Student: The target is a pyridoxamine 5'-phosphate oxidase N-terminal domain-containing protein.

Target sequence: MAIRPDDLSEAALEFMRVRHLATLTTLRADGSPHVVPVGFTWDPASGLARVITSGSSAKARHAASGRRAVLCQVDGARWLSLEGRSRVLDDPASVADAVERYTLRYRPPRVNPERVVIAIEVDRILGNV

Starting binder: DDELLDKLISLIEKAIEAAKDGDKKETDDLLVEMIDVFDQIEDEGGEENEPQLVRLMILAQQEIAKVKIENQMEQ

This is the structural model for those sequences.
């Protein structure tokens, strides 16, 4: 049931390579969940999942606190849940790297000078693909 | 912003129709565009104040998944 990040099958890697929506769950200060649709990218080499967003967004504010976050992608009977600690990266190199990864999976995002990266250090994966 | 909201609703409708037609490339392209428009709405301060929009995005994804299953079962 639980999958380690370095033990993903090629089917799981392909599932996260194709264009698809996911949901991102972050935690408010009072512990209540906040859930929004996002795009994300998965890097098996670093074990990071990345979401690009504006620094002022609720999901970025929640992630900046370092609480756990969850990405979930569902396509019919196939699904993966990526869980880990969240943080925000705002240095230009990290943002450029995340934008490049997003472009490879999706397409170039709009120009956004306020863009930051929510990075999830994934330590637990659940799912069936 | 009514204009971005109208655009997002139109994209959702088109994505569901593309999925019903079995047009995987068009469906995937429209999903990417939905993500981009939603991100613009959030940038303009809409994310916490428009939970109906989040629900629409999730329901659209679920409807697309349902249509994919139905198409497979027809075969």
């Amino acid at each position: 049931m639980a999958i380690r990040p370095d033990d993903l099958s090629e089917a799981a890697l392909e599932f996260m390579r194709v264009r698809h929506l996911a949901t991102l769950t972050t935690l408010r200060a009072d512990g209540s969940p906040h859930v929004v649709p996002v795009g994300f990218t998965w890097d098996p080499a670093s074990g990071l999942a990345r979401v690009i967003t504006s620094g002022s967004s609720a999901k970025a504010r929640h992630a900046a606190s370092g609480r756990r976050a969850v990405l979930c992608q569902v396509d019919g009977a196939r699904w993966l849940s990526l869980e880990g600690r969240s943080r925000v990266l705002d240095d230009p190199a990290s943002v450029a790297d995340a934008v490049e990864r997003y472009t490879l999976r999706y397409r170039p995002p709009r120009v956004n000078p306020e863009r930051v990266v929510i990075a999830i250090e994934v330590d637990r994966i659940l799912g069936n693909v | 912003d009514d204009e971005l909201l109208d655009k997002l609703i139109s994209l959702i409708e088109k994505a569901i129709e593309a999925a019903k037609d079995g047009d995987k490339k068009e469906t995937d392209d429209l999903l990417v565009e939905m993500i981009d428009v939603f991100d613009q709405i959030e940038d303009e301060g809409g994310e916490e104040n428009e939970p109906q929009l989040v629900r629409l995005m999730i329901l659209a994804q679920q409807e697309i998944a349902k249509v994919k299953i139905e198409n497979q079962m027809e075969q």

Every structure and outcome here is a prediction rather than a measurement. What happens to the binder with serine in place of Phe38 and histidine in place of Asp39?

Tutor: The calculation rates it about level with the start. Both positions lie in helix 2, but neither design has a reliable placement on the target, so there are no contacts to compare.

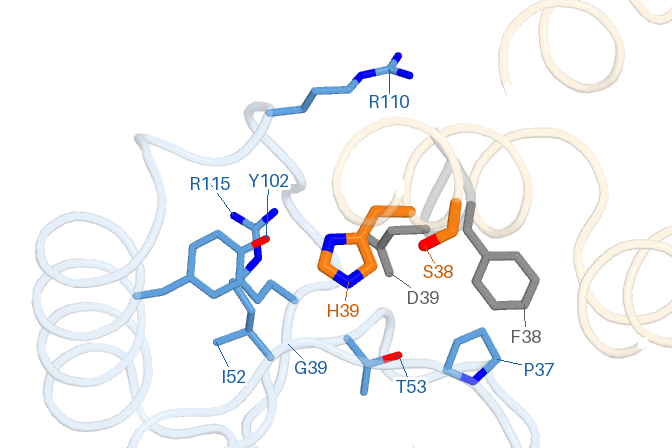
Histidine in place of Asp39 and serine in place of Phe38, with old side chains gray, new ones orange, and target residues, including Pro37 and Arg110, blue. Only one of the repeated predictions is pictured each time, with dashes for its possible hydrogen bonds; the text goes by what most predictions agree on, which may be fewer bonds.

Student: What about glutamine in place of Ile35, leucine in place of Glu48 and serine in place of Gln61?

Tutor: That mutant is disfavored relative to the start. The mutations span helix 2, a loop and helix 3, and no dependable contacts explain the loss.

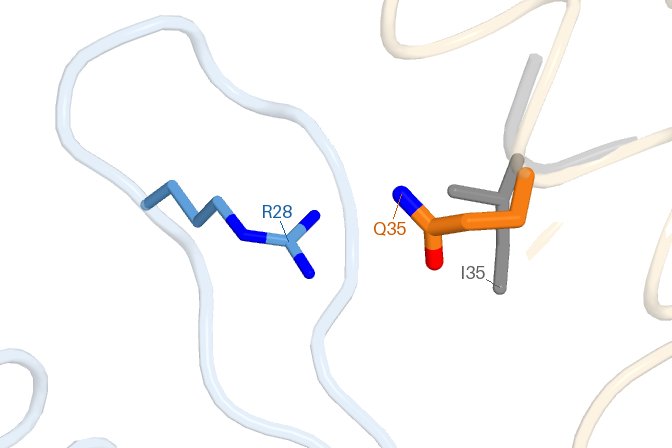
Glutamine in place of Ile35 near target Arg28, with the old binder overlaid on the new pose.

Student: And arginine in place of Glu42?

Tutor: The calculation disfavors it. It reverses a charge on helix 2, so repulsion from basic target residues is possible, but the placement is too uncertain to tell.

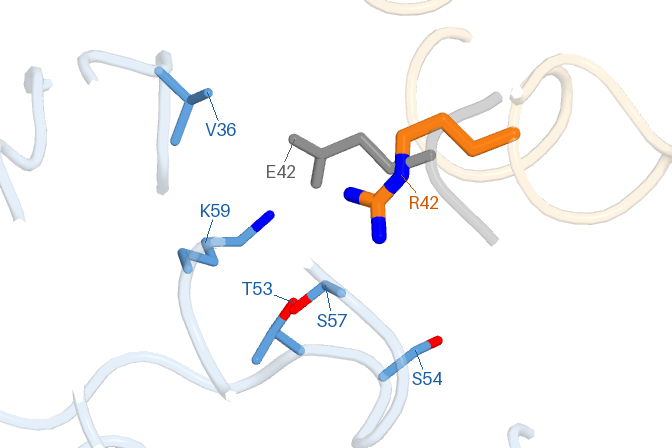
Arginine in place of Glu42, with target Ser54 and Lys59.

Student: How does methionine in place of Leu31 fare?

Tutor: About the same as the start. The leucine has no assignable contacts, while the flexible, nonpolar methionine reaches from helix 2 to target Leu21.

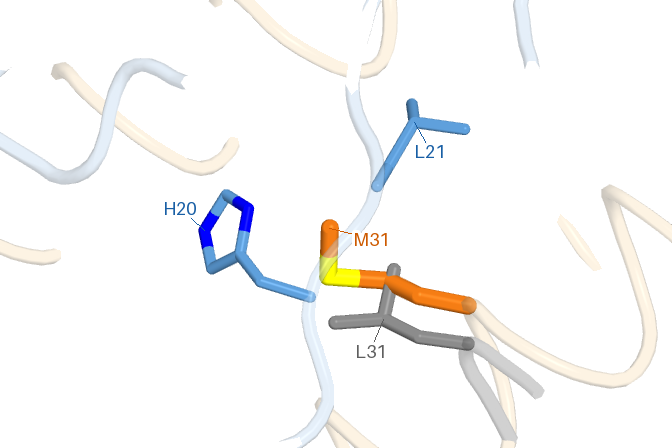
Methionine in place of Leu31, with target His20 and Leu21.

Student: And asparagine in place of Leu31?

Tutor: Again the calculation is indifferent. Polar asparagine also rests against target Leu21, which suggests that this contact alone counts for little.

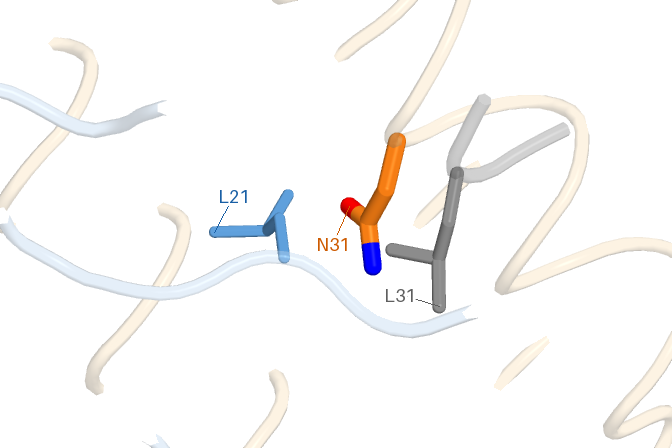
Asparagine in place of Leu31, with target Leu21.

Student: What about asparagine in place of Asp39 and lysine in place of Glu48?

Tutor: The pair is neither favored nor disfavored. Helix 2 loses an acid and the loop position turns positive, with the docking still unresolved.

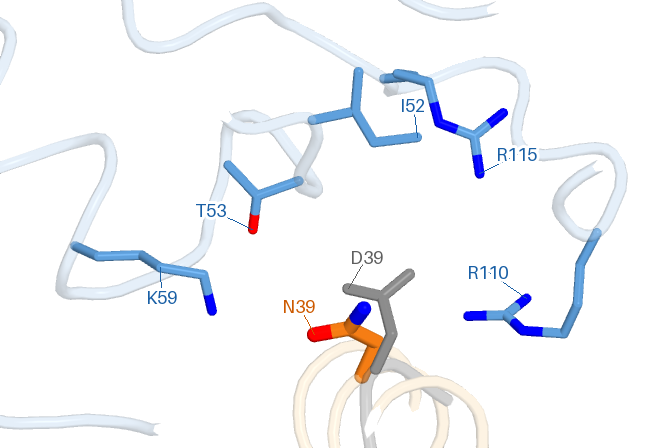
Asparagine in place of Asp39, with target Thr53 and Arg110.

Student: Serine in place of Asp39, asparagine in place of Glu42 and leucine in place of Glu47?

Tutor: These are disfavored by the calculation. Three acids disappear from helix 2 and the loop, but there are no trustworthy contacts, and no single mutation can be blamed.

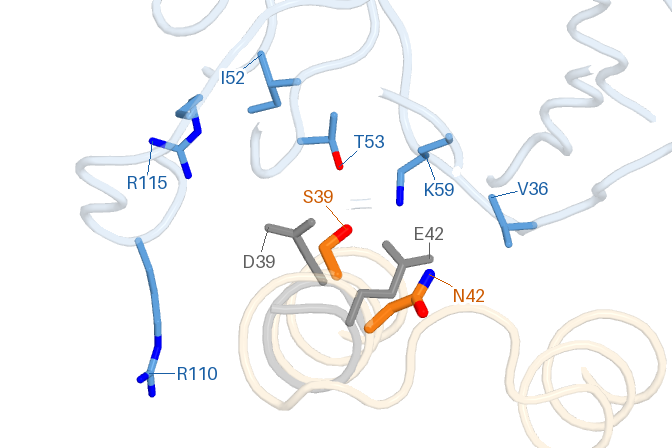
Serine in place of Asp39 and asparagine in place of Glu42, with target Lys59 and Arg110.

Student: What does aspartate in place of Glu47 do?

Tutor: It makes no real difference. The loop side chain shortens and keeps its charge, and the placement stays uncertain. The start remains the best design so far.

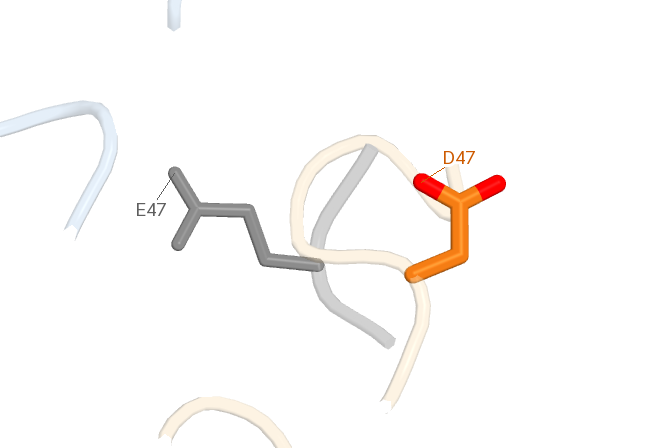
Aspartate in place of Glu47, with the old binder overlaid on the new pose and no target residue close enough to draw.

Student: How about leucine in place of Ile35, glutamine in place of Glu47 and serine in place of Arg55?

Tutor: This roughly ties with the start. Reshaping a nonpolar side chain on helix 2 and removing charges from the loop and helix 3 yields no convincing docking.

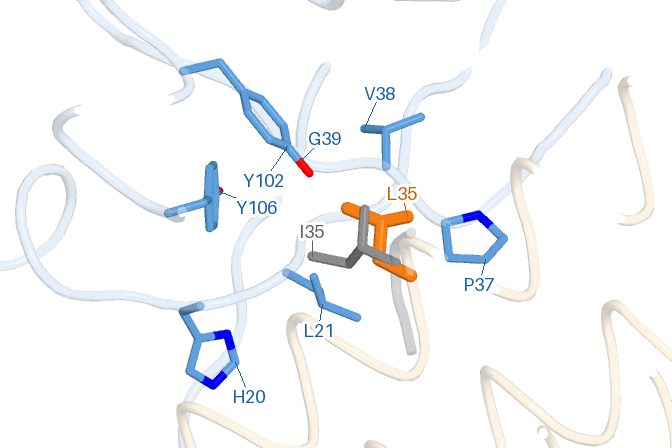
Leucine in place of Ile35, with target Leu21, Pro37 and Tyr106.

Student: And asparagine in place of Ala65?

Tutor: The calculation favors it. The alanine version has no settled placement, whereas Asn65, on helix 3, hydrogen bonds to target His20 and the backbone of target Val74, and lies against target Asp75. An amide can donate and accept hydrogen bonds, as a methyl group cannot, which probably helps position the binder. This becomes the best design so far.

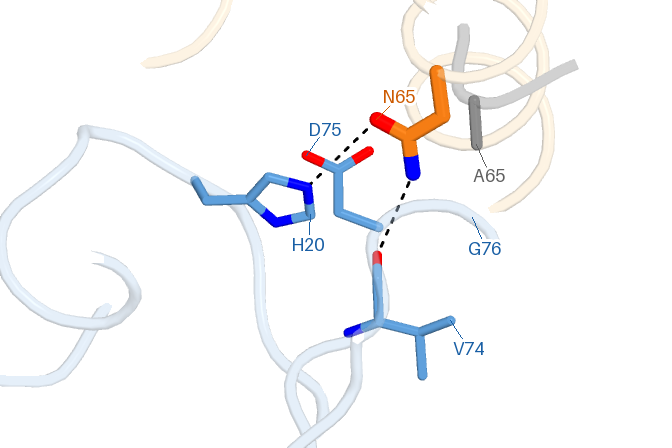
Asparagine in place of Ala65, with target His20, Val74 and Asp75.

Student: On that design, what about glutamate in place of Asp28, glutamate in place of Asp29 and leucine in place of Ile69?

Tutor: The set is favored, and all three carry forward. On helix 2, Asp28 only grazes target Arg19, while the longer Glu28 lies along it and forms a salt bridge. Position 29 gives up its own bridge to that arginine, and position 69, on helix 3, loses a faint touch on target Gly76. Binder Asp36 also trades a hydrogen bond to target Tyr102 for packing and a salt bridge with target Arg110. Glu28's reach may help, but its effect is not isolated.

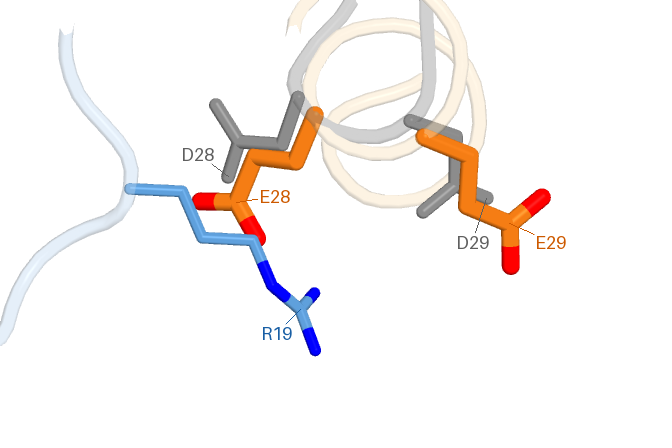
Glutamate in place of both Asp28 and Asp29, with target Arg19.

Student: Next, glutamine in place of Glu33, valine in place of Ile35 and valine in place of Asp43?

Tutor: Strongly disfavored, and the binder no longer docks reliably. In the best design so far, Glu33 leans on target Arg107, Ile35 on target Leu21 and Gly39, and Asp43 hydrogen bonds to target Ser54 and pairs with target Arg110. Removing two acids near arginines while shrinking a hydrophobic contact plausibly undermines helix 2's hold.

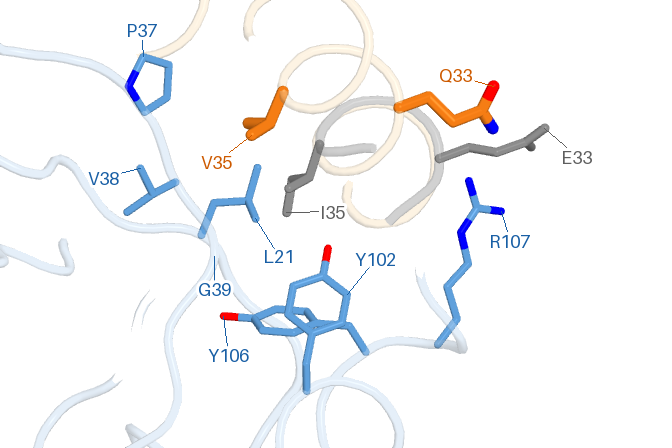
Valine in place of Ile35 and glutamine in place of Glu33, with target Leu21, Gly39 and Arg107.

Student: What of phenylalanine in place of Ile35, glutamine in place of Asp43 and methionine in place of Glu50?

Tutor: The calculation disfavors this by a wide margin. Phe35 keeps isoleucine's partners and adds target Val38 and Tyr106. Gln43 still hydrogen bonds to target Ser54, but the salt bridges from binder positions 43 and 36 to target Arg110 are gone. In the loop, Met50 touches target Val36, where Glu50 hydrogen bonds to target His34. The added packing may fail to repay the lost charge pairs, or the ring may fit poorly.

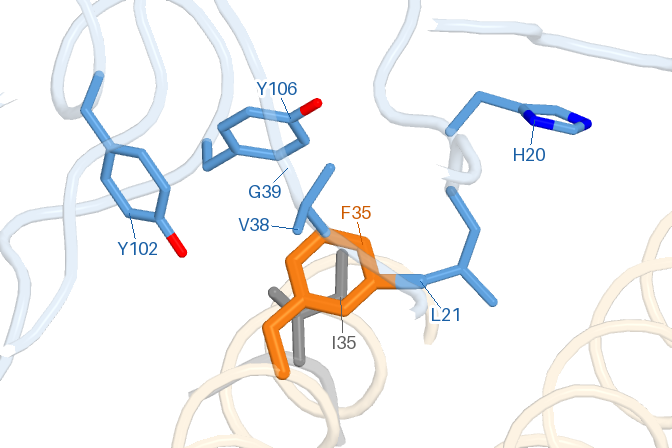
Phenylalanine in place of Ile35, with target Leu21, Val38 and Tyr106.

Student: And alanine in place of Glu50 with methionine in place of Gln61?

Tutor: This pair is favored by the calculation and joins the best design so far. Ala50 lets go of target His34. On helix 3, Gln61's hydrogen bonds to target His20 and the target Leu21 backbone give way to Met61 nestling against target Leu21 and Ala22. The binder shifts, bringing its Leu31 onto target Leu21 and its Ile35 onto target Pro37 and Val38, while Asp36 parts from target Arg110 and Asp39 from target Thr53. A better nonpolar fit is a likely reason, though either mutation could be responsible.

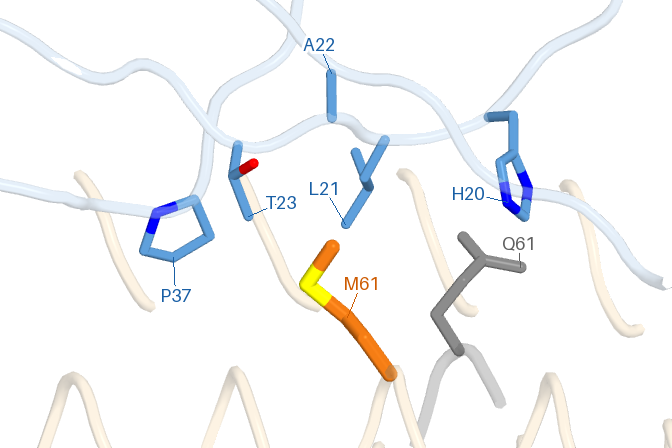
Methionine in place of Gln61, with target His20, Leu21 and Ala22.

Student: What about arginine in place of Lys24?

Tutor: The calculation has no preference, so lysine stays. Both are positive, and neither makes lasting contact with the target from this helix 2 position.

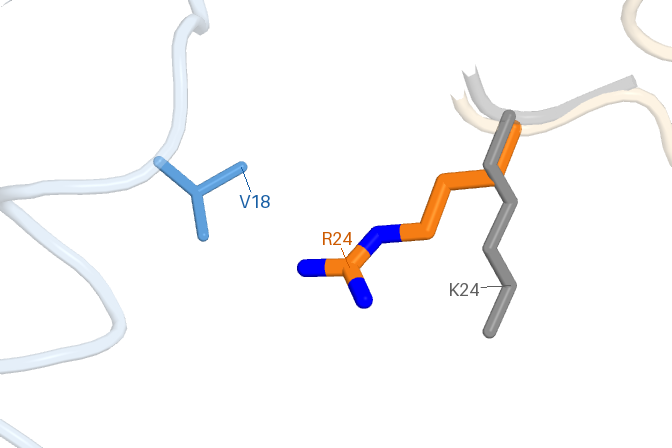
Arginine in place of Lys24, with target Val18.

Student: Leucine in place of Gln40 and glutamine in place of Glu47?

Tutor: That mutant is heavily disfavored. Position 40, on helix 2, rests on target Arg110 either way, and loop position 47 has no stable partner before or after. Binder Asp39 gains a salt bridge to that arginine, while Ile35 loses target Pro37. These modest changes do not readily explain so large a drop.

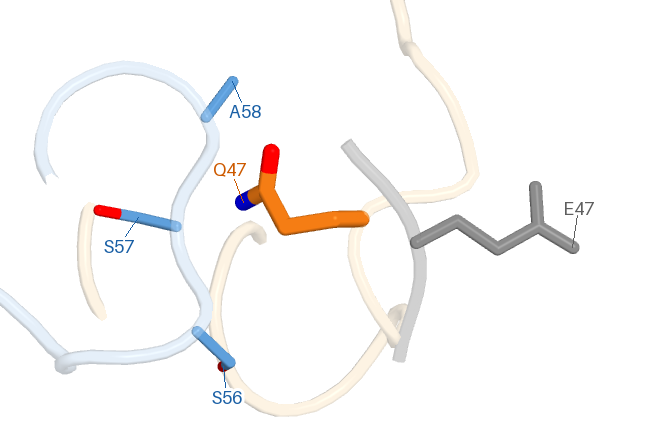
Glutamine in place of Glu47, with target Ser56, Ser57 and Ala58.

Student: And those same two mutations plus aspartate in place of Leu56?

Tutor: Also strongly disfavored against the best design so far. Leu40 still meets target Arg110, Gln47 brushes target Ala58, and position 56, on helix 3, has no steady partner either way. Binder Glu28 loses its bridge to target Arg19, and Met61 loses target Ala22, so the harm may be indirect.

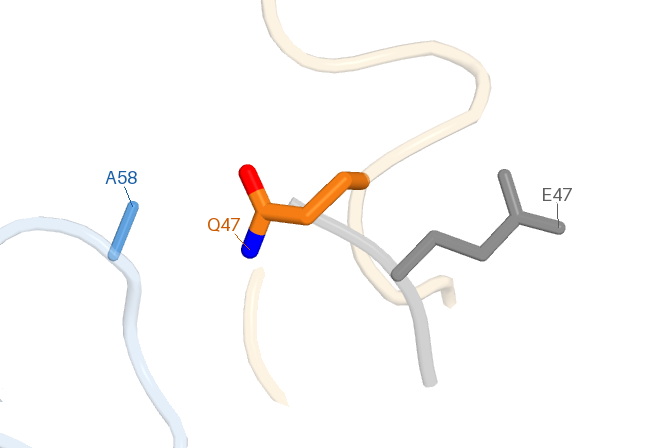
Glutamine in place of Glu47, with target Ala58.

Student: Which design comes out best overall?

Tutor: The one carrying Glu28, Glu29, Ala50, Met61, Asn65 and Leu69. The calculation favors it greatly over the start and predicts its interface with confidence.

Its sequence: DDELLDKLISLIEKAIEAAKDGDKKETEELLVEMIDVFDQIEDEGGEENAPQLVRLMILAMQEINKVKLENQMEQ

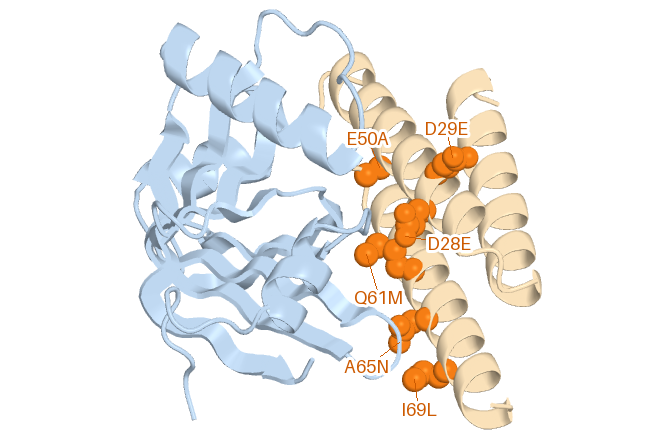
The final complex, with the target pale blue, the binder pale orange and side chains that differ from the start as orange spheres.

Student: So what does this target want from a binder?

Tutor: The predictions favor a nonpolar center on helices 2 and 3. Binder Leu31, Ile35 and Met61 gather around target Leu21, and binder Ile35, Phe38, Val54 and Met57 cover target Pro37. Binder Val32 lies against target Arg19, Tyr106 and Arg107.

Around that center, they favor acids facing the target's basic residues: binder Glu28 with Arg19, Asp36 with Arg107, Glu42 with Lys59, and Asp43 with Arg110. Position 65 suits a hydrogen-bonding side chain, and asparagine there is the only mutation favored alone. In the final model it bonds to the backbone of target Gly76, while binder Lys68 pairs with target Asp75 and binder Leu69 covers target Gly76 and Ala77.

The predictions argue against arginine at position 42, and against leucine at 40 together with glutamine at 47. They also disfavor resizing Ile35 while neutralizing Asp43, though that warning rests on mutants with several mutations at once.